Side-chain substitutions in a nanobody against an archaeal Mrr domain protein

The starting design is a 112-residue nanobody (VHH), and its target is an archaeal protein containing a type IV restriction endonuclease Mrr domain. All structures and binding effects described here are computed; none has been measured.

Target sequence: MSRGSLIELASKYFRQNGYTIEKDAVLEGISGLPRKFDMVIRKGKEQHSVWIKDWKRTVGVNIVINMDKASEDVGFPKPVMISDKFSGHAKAYANRRGITLLSKRQILRMLG

Starting nanobody: EVQLVESGGGLVQAGGSLRLSCVASGIDIDDNYLAWYRQPPGNERDWVATIVSSKLYYADSVKGRFTVSRDNAKNTLYLQMNSLEPEDTATYYCWDQDDDIWGQGTLVTVSS

In silico complex, binder last:
């Protein structure tokens, strides 16, 4: 079980890995749609958009696809999604697209 | 048990006004990314308006005529539609990106 919010845990993890964090970013996509990310993380020339789903349910592939589309719309490659559990289809899609899926358990292990 | 329910749709003459409501239950919509989409008959679903981080965004086709707002006390998202045109005829959906839930839709028909 989490000992803090998933956003706080993710923040700690990214900072330990040398990223700076912009929280609650809203960017205008090439499509003209506003695209909201829980974080944009930066290290050197790397930029990654991040969605954080702090809920108990399993993240399905449609949510990962939605993040992928939002990230492409703002020109950020290799987005990151953080949640508790991901479905097999979500993992397969993410692997093919170069999307990083991090579980709460993985983050806790890396911090601990 | 988490859901969004739209209401307020109906038949209206061109030039008229309608106010749509989207009531959330099982979650608080507070500062969430909340959007209205619409699906005209026989067409794809189109983005209409978004409210996020106290900022308002509109598709070009509705700017100046539609206003999105929320009432956190009532856990409700609104879409005020003025100067309605026949091209505004569609089923209107609300979407909460943070929780990834859609409403069932409410039909708006604008007659000449």
């Amino acid at each position: 079980m989490s000992r803090g919010s998933l956003i706080e845990l993710a923040s700690k993890y990214f900072r330990q890995n040398g990223y700076t964090i912009e929280k609650d970013a809203v960017l205008e996509g090439i499509s003209g749609l506003p695209r909201k990310f829980d974080m944009v993380i930066r290290k050197g020339k790397e930029q990654h958009s991040v969605w954080i789903k702090d809920w108990k349910r399993t993240v399905g592939v449609n949510i990962v696809i939605n993040m992928d589309k939002a990230s492409e719309d703002v020109g950020f490659p290799k987005p990151v999604m953080i949640s508790d559990k991901f479905s097999g289809h979500a993992k397969a899609y993410a692997n093919r697209r170069g999307i990083t899926l991090l579980s709460k358990r993985q983050i806790l292990r890396m911090l601990g | 048990e988490v859901q969004l329910v739209e209401s307020g749709g109906g038949l209206v003459q061109a030039g008229g006004s309608l106010r749509l409501s989207c009531v959330a239950s099982g979650i608080d919509i507070d500062d969430n990314y909340l959007a209205w989409y619409r699906q005209p008959p026989g067409n794809e679903r189109d983005w209409v308006a978004t409210i996020v981080s106290s900022k308002l965004y509109y598709a070009d086709s509705v700017k100046g005529r539609f206003t999105v707002s929320r009432d956190n006390a009532k856990n409700t998202l609104y879409l005020q539609m003025n100067s309605l045109e026949p091209e505004d005829t569609a089923t209107y959906y609300c979407w909460d990106q943070d929780d990834d839930i859609w409403g069932q839709g409410t039909l708006v028909t604008v007659s000449s």

Residues are numbered sequentially along each chain, without an antibody numbering scheme.

The nanobody sits against strands, a loop and a helix of the target. Binder residues Y33 (CDR1), W47 (framework), and T50, V52 and Y57 (CDR2) gather around target V26, L33, P34 and K36. In CDR3, Q97 lies against target W51, D98 forms a salt bridge with target K36, D99 reaches target R57, and D100 rests on target I63. Each variant is made from the best design so far, called the incumbent, and compared with it.

1. The first substitution is D99Y, in CDR3, where the aspartate hydrogen-bonds through its backbone to target R57. In silico, D99Y should raise affinity for the target. The tyrosine packs against target W55 and R57, while binder D98 shifts its salt bridge from target K36 to K53 and binder V52 loses touch with target V26. A broad aromatic ring suits both an indole and an arginine side chain, which probably explains the gain. This variant becomes the incumbent.

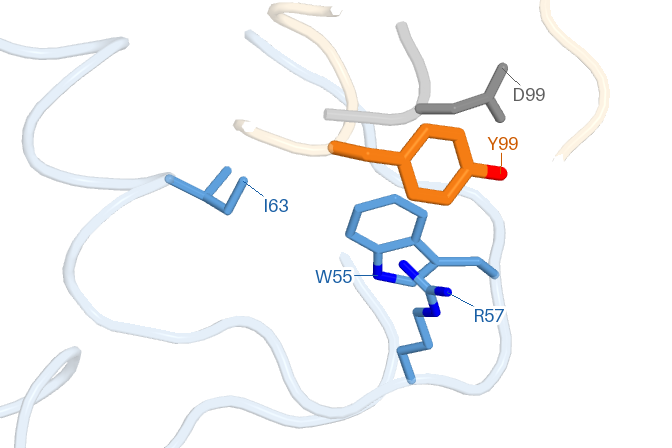
D99Y beside target W55, R57 and I63, with the old side chain gray, the new one orange and target residues blue. The close-ups each come from a single predicted structure, whose polar contacts are dashed; a bond that most other predictions lack is treated as absent in the text.

2. Y57S replaces a CDR2 tyrosine that rests on target V26 and P34. The prediction places this variant far below the incumbent. Serine still meets P34 but no longer reaches V26, and a new backbone hydrogen bond from binder Y99 to target R57 does not compensate. The likely cost is the loss of a ring covering two nonpolar side chains.

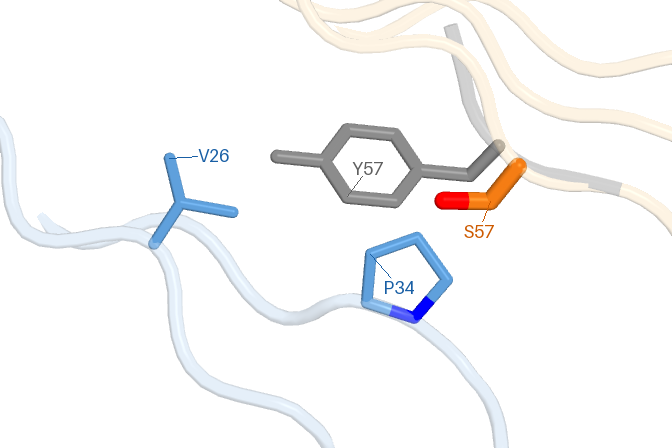
Y57S with target V26 and P34.

3. Y33I alters the CDR1 tyrosine that hydrogen-bonds to the backbone of target P34 and lies against P34 and K36. Introducing it sharply decreases predicted affinity. The variant cannot be placed reliably on the target, so its contacts are unknown. Isoleucine has neither a flat ring nor a hydroxyl, and either loss could matter.

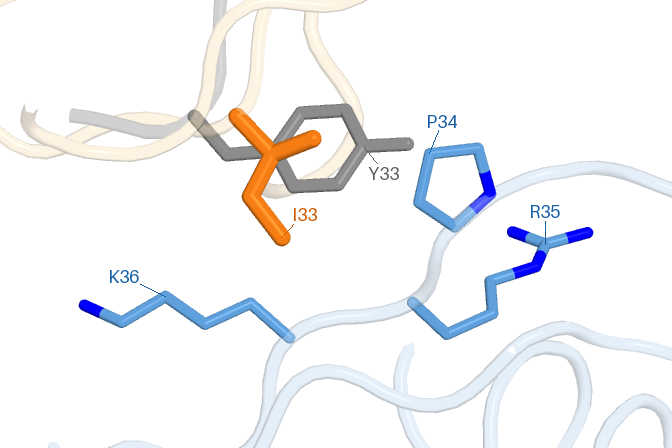
Y33I near target P34, R35 and K36.

4. Y33G and Y57F are made together, removing the side chain that meets target P34 and K36 and the hydroxyl from the ring on target V26 and P34. This binder is expected to bind far less avidly than the incumbent. Again no dependable binding position emerges. Glycine at 33 is a plausible cause, given the isoleucine result, but the pair cannot reveal what Y57F does alone.

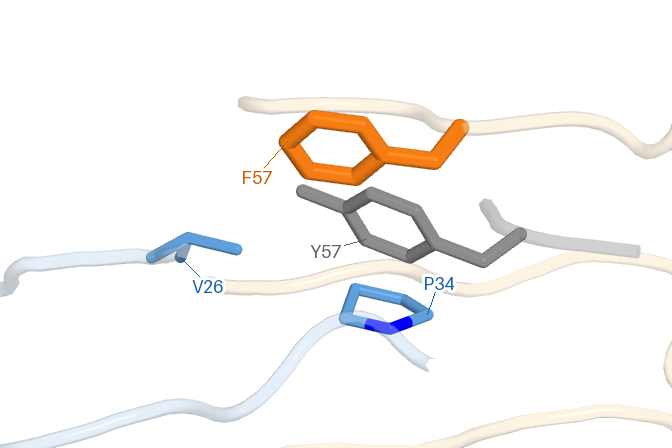
The Y57F substitution with target V26 and P34.

5. Y33F removes only the hydroxyl from the tyrosine that hydrogen-bonds to the backbone of target P34. Predicted binding goes down steeply. Phenylalanine still packs against target P34 and K36, but the hydrogen bond is gone. CDR3 contacts also shift: Q97 gains hydrogen bonds to target K36 and K53, D98 returns from K53 to K36, and D100 loses a hydrogen bond it had formed with target N66. Since the ring alone is insufficient, the hydroxyl probably helps fix the nanobody's position.

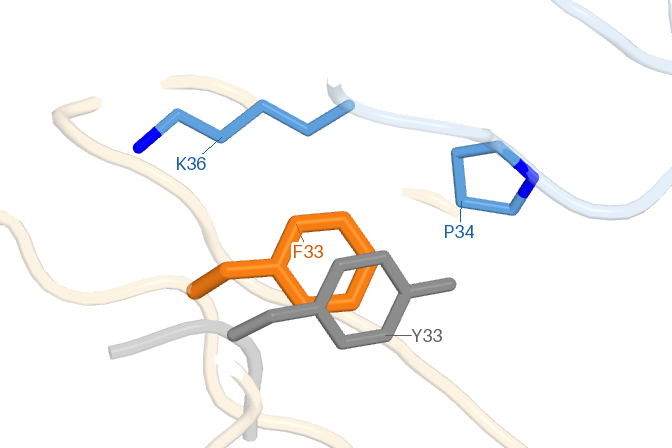
Y33F with target P34 and K36.

6. Y99V puts a small branched residue in place of the ring lying on target W55 and R57. By calculation, it should lower affinity. Valine makes a backbone hydrogen bond to R57 but does not reproduce the packing. Binder V52 regains target V26, while the links from binder D98 to target K53 and from D100 to N66 disappear. Valine seems too small to cover this surface, and Y99 stays.

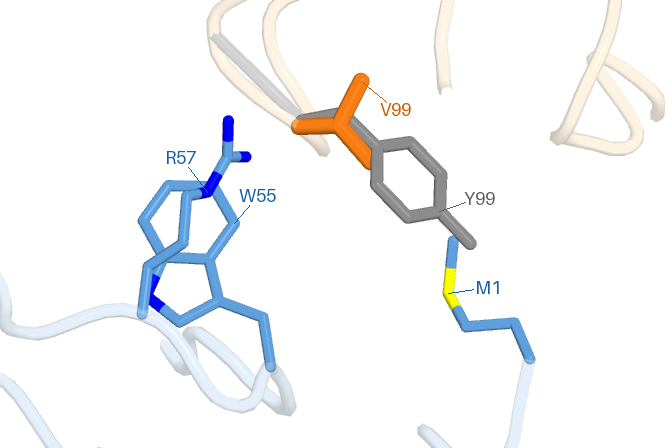
Y99V with target M1, W55 and R57, the old binder laid onto the new pose.

7. D98Y replaces the CDR3 aspartate that holds target K53 through a salt bridge and a backbone hydrogen bond. The computed comparison puts this variant above the incumbent. Tyrosine keeps the backbone bond, packs against K53 and W55, and hydrogen-bonds to the backbone of target D54. Binder V52 also recovers its contact with target V26. An exposed salt bridge competes with water, so the added packing and hydrogen bond plausibly outweigh it. The incumbent now carries Y98 and Y99.

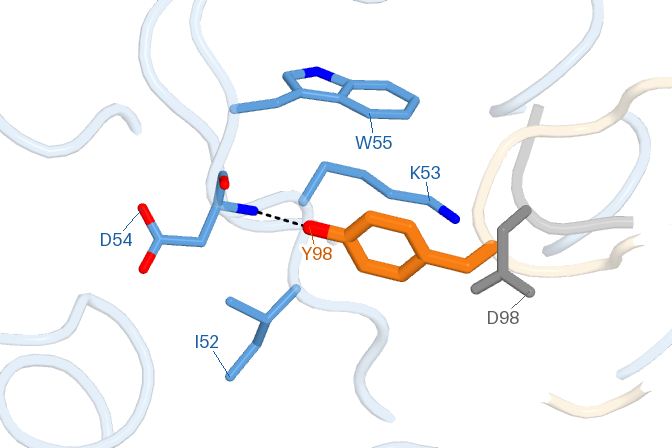
D98Y with target I52, K53, D54 and W55.

8. Y57S is tried in this new background, where the tyrosine still covers target V26 and P34. The substitution decreases predicted affinity. Serine again touches only P34, and binder Y33 loses its packing against target K36. The penalty is less severe than before, perhaps because the revised CDR3 offers more support, but the ring still appears useful.

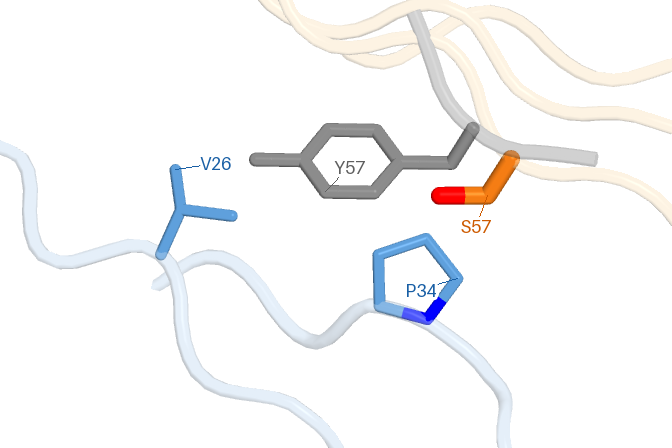
Y57S with target V26 and P34.

9. V52A shortens the CDR2 valine that sits against target V26 and K36. The resulting binder should, in the model, bind much less avidly than the incumbent. Alanine only grazes those residues. The two missing methyl groups probably leave a gap beside V26 and the hydrocarbon stem of K36, suggesting that even a small side chain can carry important packing.

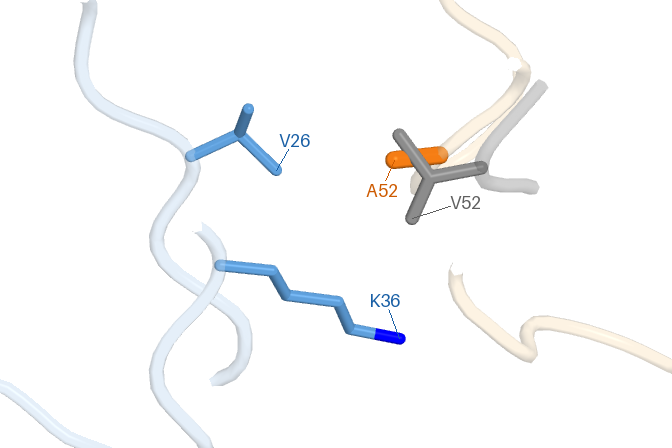
V52A with target V26 and K36.

10. N32D and Y98D are combined. Binder N32, in CDR1, has no persistent target contact, whereas Y98 engages target K53, D54 and W55. Predicted binding goes down. D32 likewise makes no lasting contact, and D98 retains only the backbone hydrogen bond to K53. The contacts point toward the lost tyrosine, although this variant cannot separate the two effects.

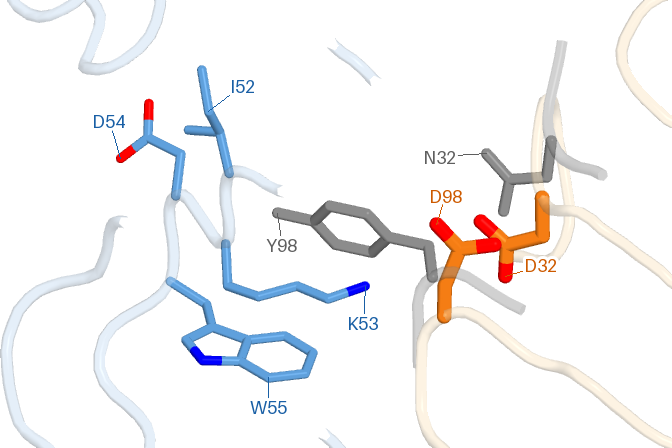
Y98D and N32D, with target I52, K53, D54 and W55 drawn.

11. Y57F is paired with Q97E. The tyrosine covers target V26 and P34, and the CDR3 glutamine lies on target W51 and hydrogen-bonds to the backbone of target K36. In silico, the pair should raise affinity. F57 and E97 preserve their predecessors' packing, but the hydrogen bond is lost, as is the contact between binder Y33 and target K36. These contacts do not explain the gain. Glutamate may suit the positive charge of nearby target K36 and K53, though no salt bridge appears and neither substitution can be credited alone. Both pass into the new incumbent.

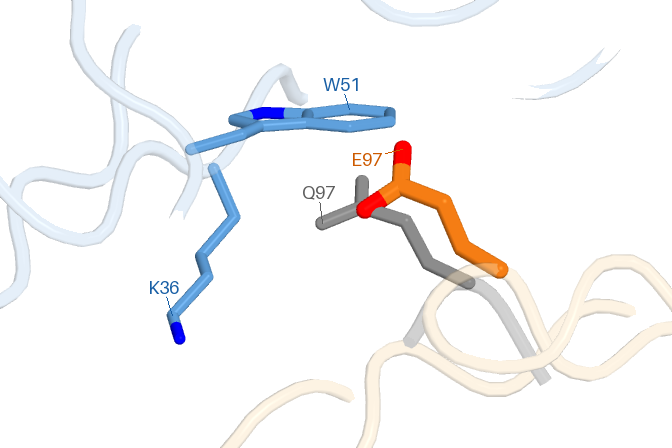
The Q97E substitution with target K36 and W51.

12. Y33I and Y98F change two tyrosines, which hydrogen-bond to the target backbone at P34 and D54, respectively. The prediction ranks this variant far below the incumbent. No trustworthy arrangement of the complex is found. Y33I had the same effect by itself and could account for the result, leaving the value of the Y98 hydroxyl unresolved.

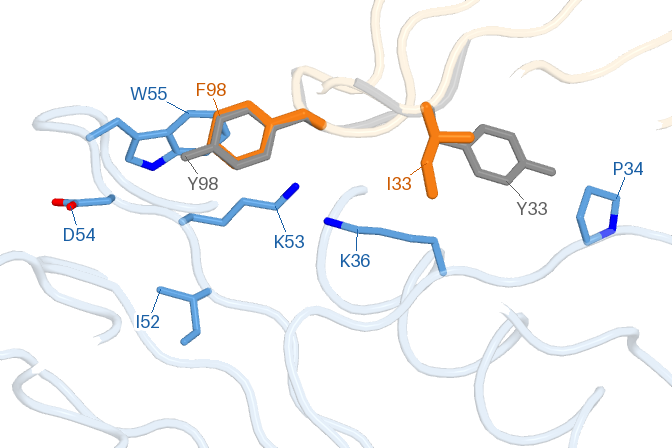
Y98F and Y33I with target P34, K36, I52, K53, D54 and W55, the variant laid onto the earlier design's pose.

13. Y99L exchanges the ring on target W55 and R57 for a large aliphatic side chain. Introducing it greatly decreases predicted affinity. Leucine touches target M1 and W55 and makes a backbone hydrogen bond to R57, but no longer packs against the arginine. Taken with aspartate and valine, this suggests that the site rewards a flat ring spanning W55 and R57, and that hydrophobicity alone is insufficient.

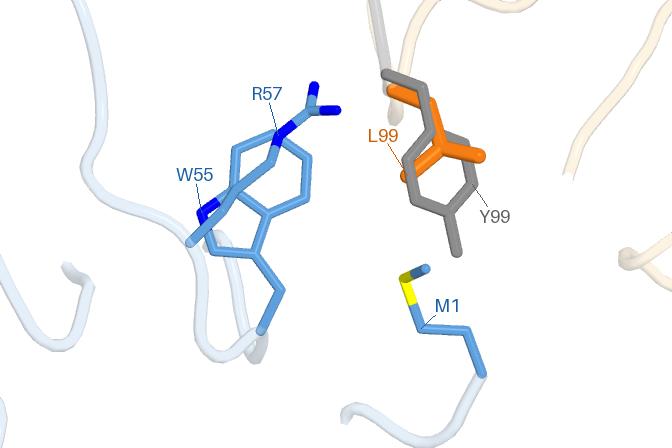
Y99L with target M1, W55 and R57.

14. Y98D is now made alone, replacing the tyrosine that meets target K53, D54 and W55. This binder is expected to bind less avidly than the incumbent. Aspartate forms a salt bridge with K53, touches W55 and makes a backbone hydrogen bond to target R57, while binder D100 gains a hydrogen bond to target N62. However, the D54 bond disappears, binder Y99 leaves W55, and binder V52 leaves target V26. Y98 may therefore help seat other residues as well as making its own contacts.

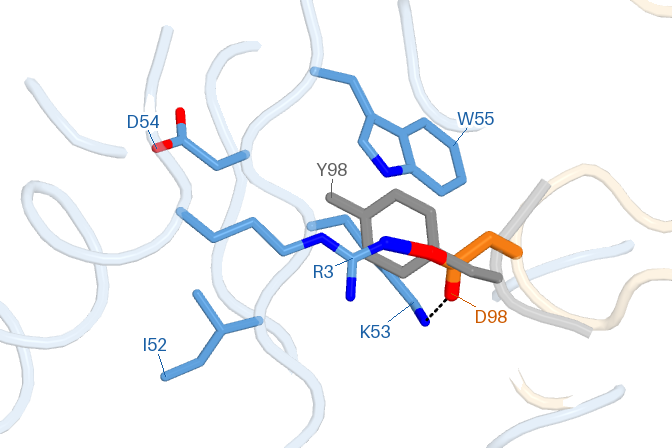
Y98D with target R3, I52, K53, D54 and W55.

15. W95Q replaces a CDR3 tryptophan that only brushes target N66. Computed binding falls sharply. Glutamine makes no consistent target contact. Binder E97 loses its packing on target W51, and binder Y33 packs against target K36 instead of P34. The tryptophan probably supports these residues from within the nanobody, so sparse target contact is a poor guide to whether a position can be changed.

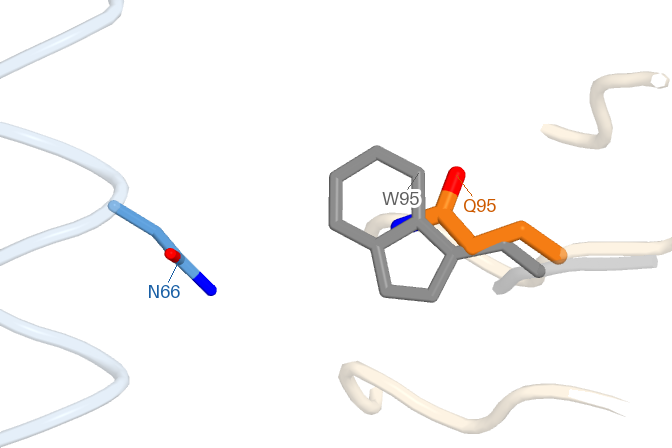
W95Q with target N66.

16. E97K reverses the charge of the residue lying against target W51. By calculation, it should lower affinity substantially. The model finds no convincing way to seat the variant. Repulsion from target K36 and K53 is a reasonable inference, since both neutral glutamine and acidic glutamate are accommodated here, but there are no reliable contacts to confirm it.

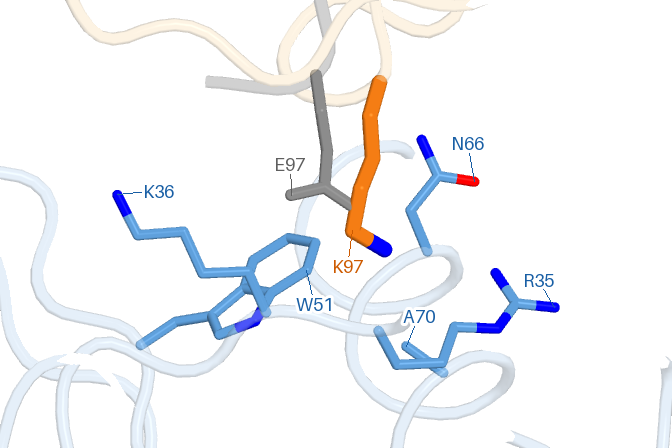
E97K near target R35, K36, W51, N66 and A70.

17. F57L substitutes leucine for the ring covering target V26 and P34. The computed comparison places it far below the incumbent. Like serine, leucine retains P34 and loses V26. Both tyrosine and phenylalanine span the two, so the reach and shape of an aromatic ring appear to be what this position needs.

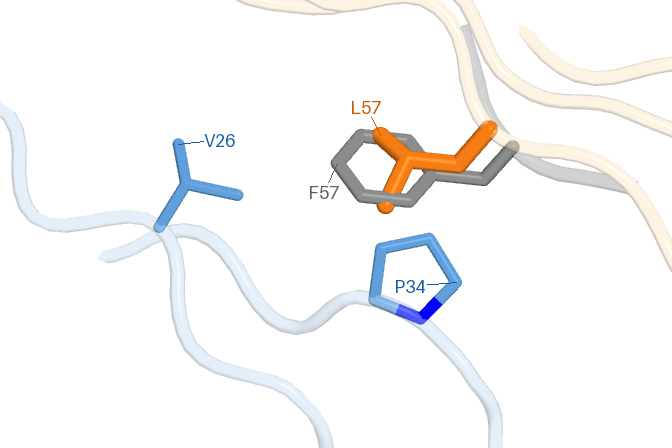
F57L with target V26 and P34.

The best design overall is variant 11, which carries Y57F, Q97E, D98Y and D99Y. It is predicted to bind far better than the starting nanobody, and its interface is modelled with confidence.

Final nanobody: EVQLVESGGGLVQAGGSLRLSCVASGIDIDDNYLAWYRQPPGNERDWVATIVSSKLFYADSVKGRFTVSRDNAKNTLYLQMNSLEPEDTATYYCWDEYYDIWGQGTLVTVSS

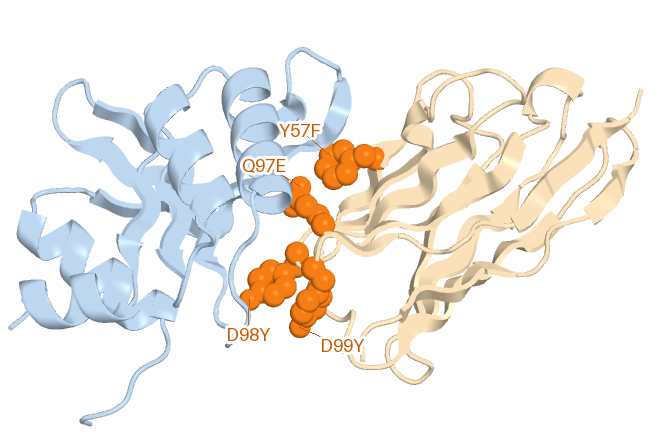
The whole final complex, with the target pale blue, the binder pale orange and side chains that differ from the start shown as orange spheres.

The predictions favor a binder that covers two target surfaces closely. At the first, around target V26, P34 and K36, they favor tyrosine at binder position 33, with its hydroxyl available to the P34 backbone, valine over alanine at 52, and an aromatic ring at 57. Binder W47 and T50 also pack against P34, though neither is varied.

At the second, from target W51 to R57, they favor tyrosines at binder positions 98 and 99, the former meeting K53, D54 and W55 and the latter spanning W55 and R57. Position 97 accepts glutamine or glutamate against target W51, with glutamate present in the best design. Tryptophan is favored at 95, apparently as support, and the unvaried D100 adds a hydrogen bond to target N66.

The changes to avoid, by these predictions, are removing the Y33 hydroxyl, shrinking V52 or W95, placing lysine at 97, and exchanging the rings at 57, 98 and 99 for small or aliphatic side chains. Although the site is rich in basic residues, aromatic packing at 98 and 99 is predicted to serve better than negative charge.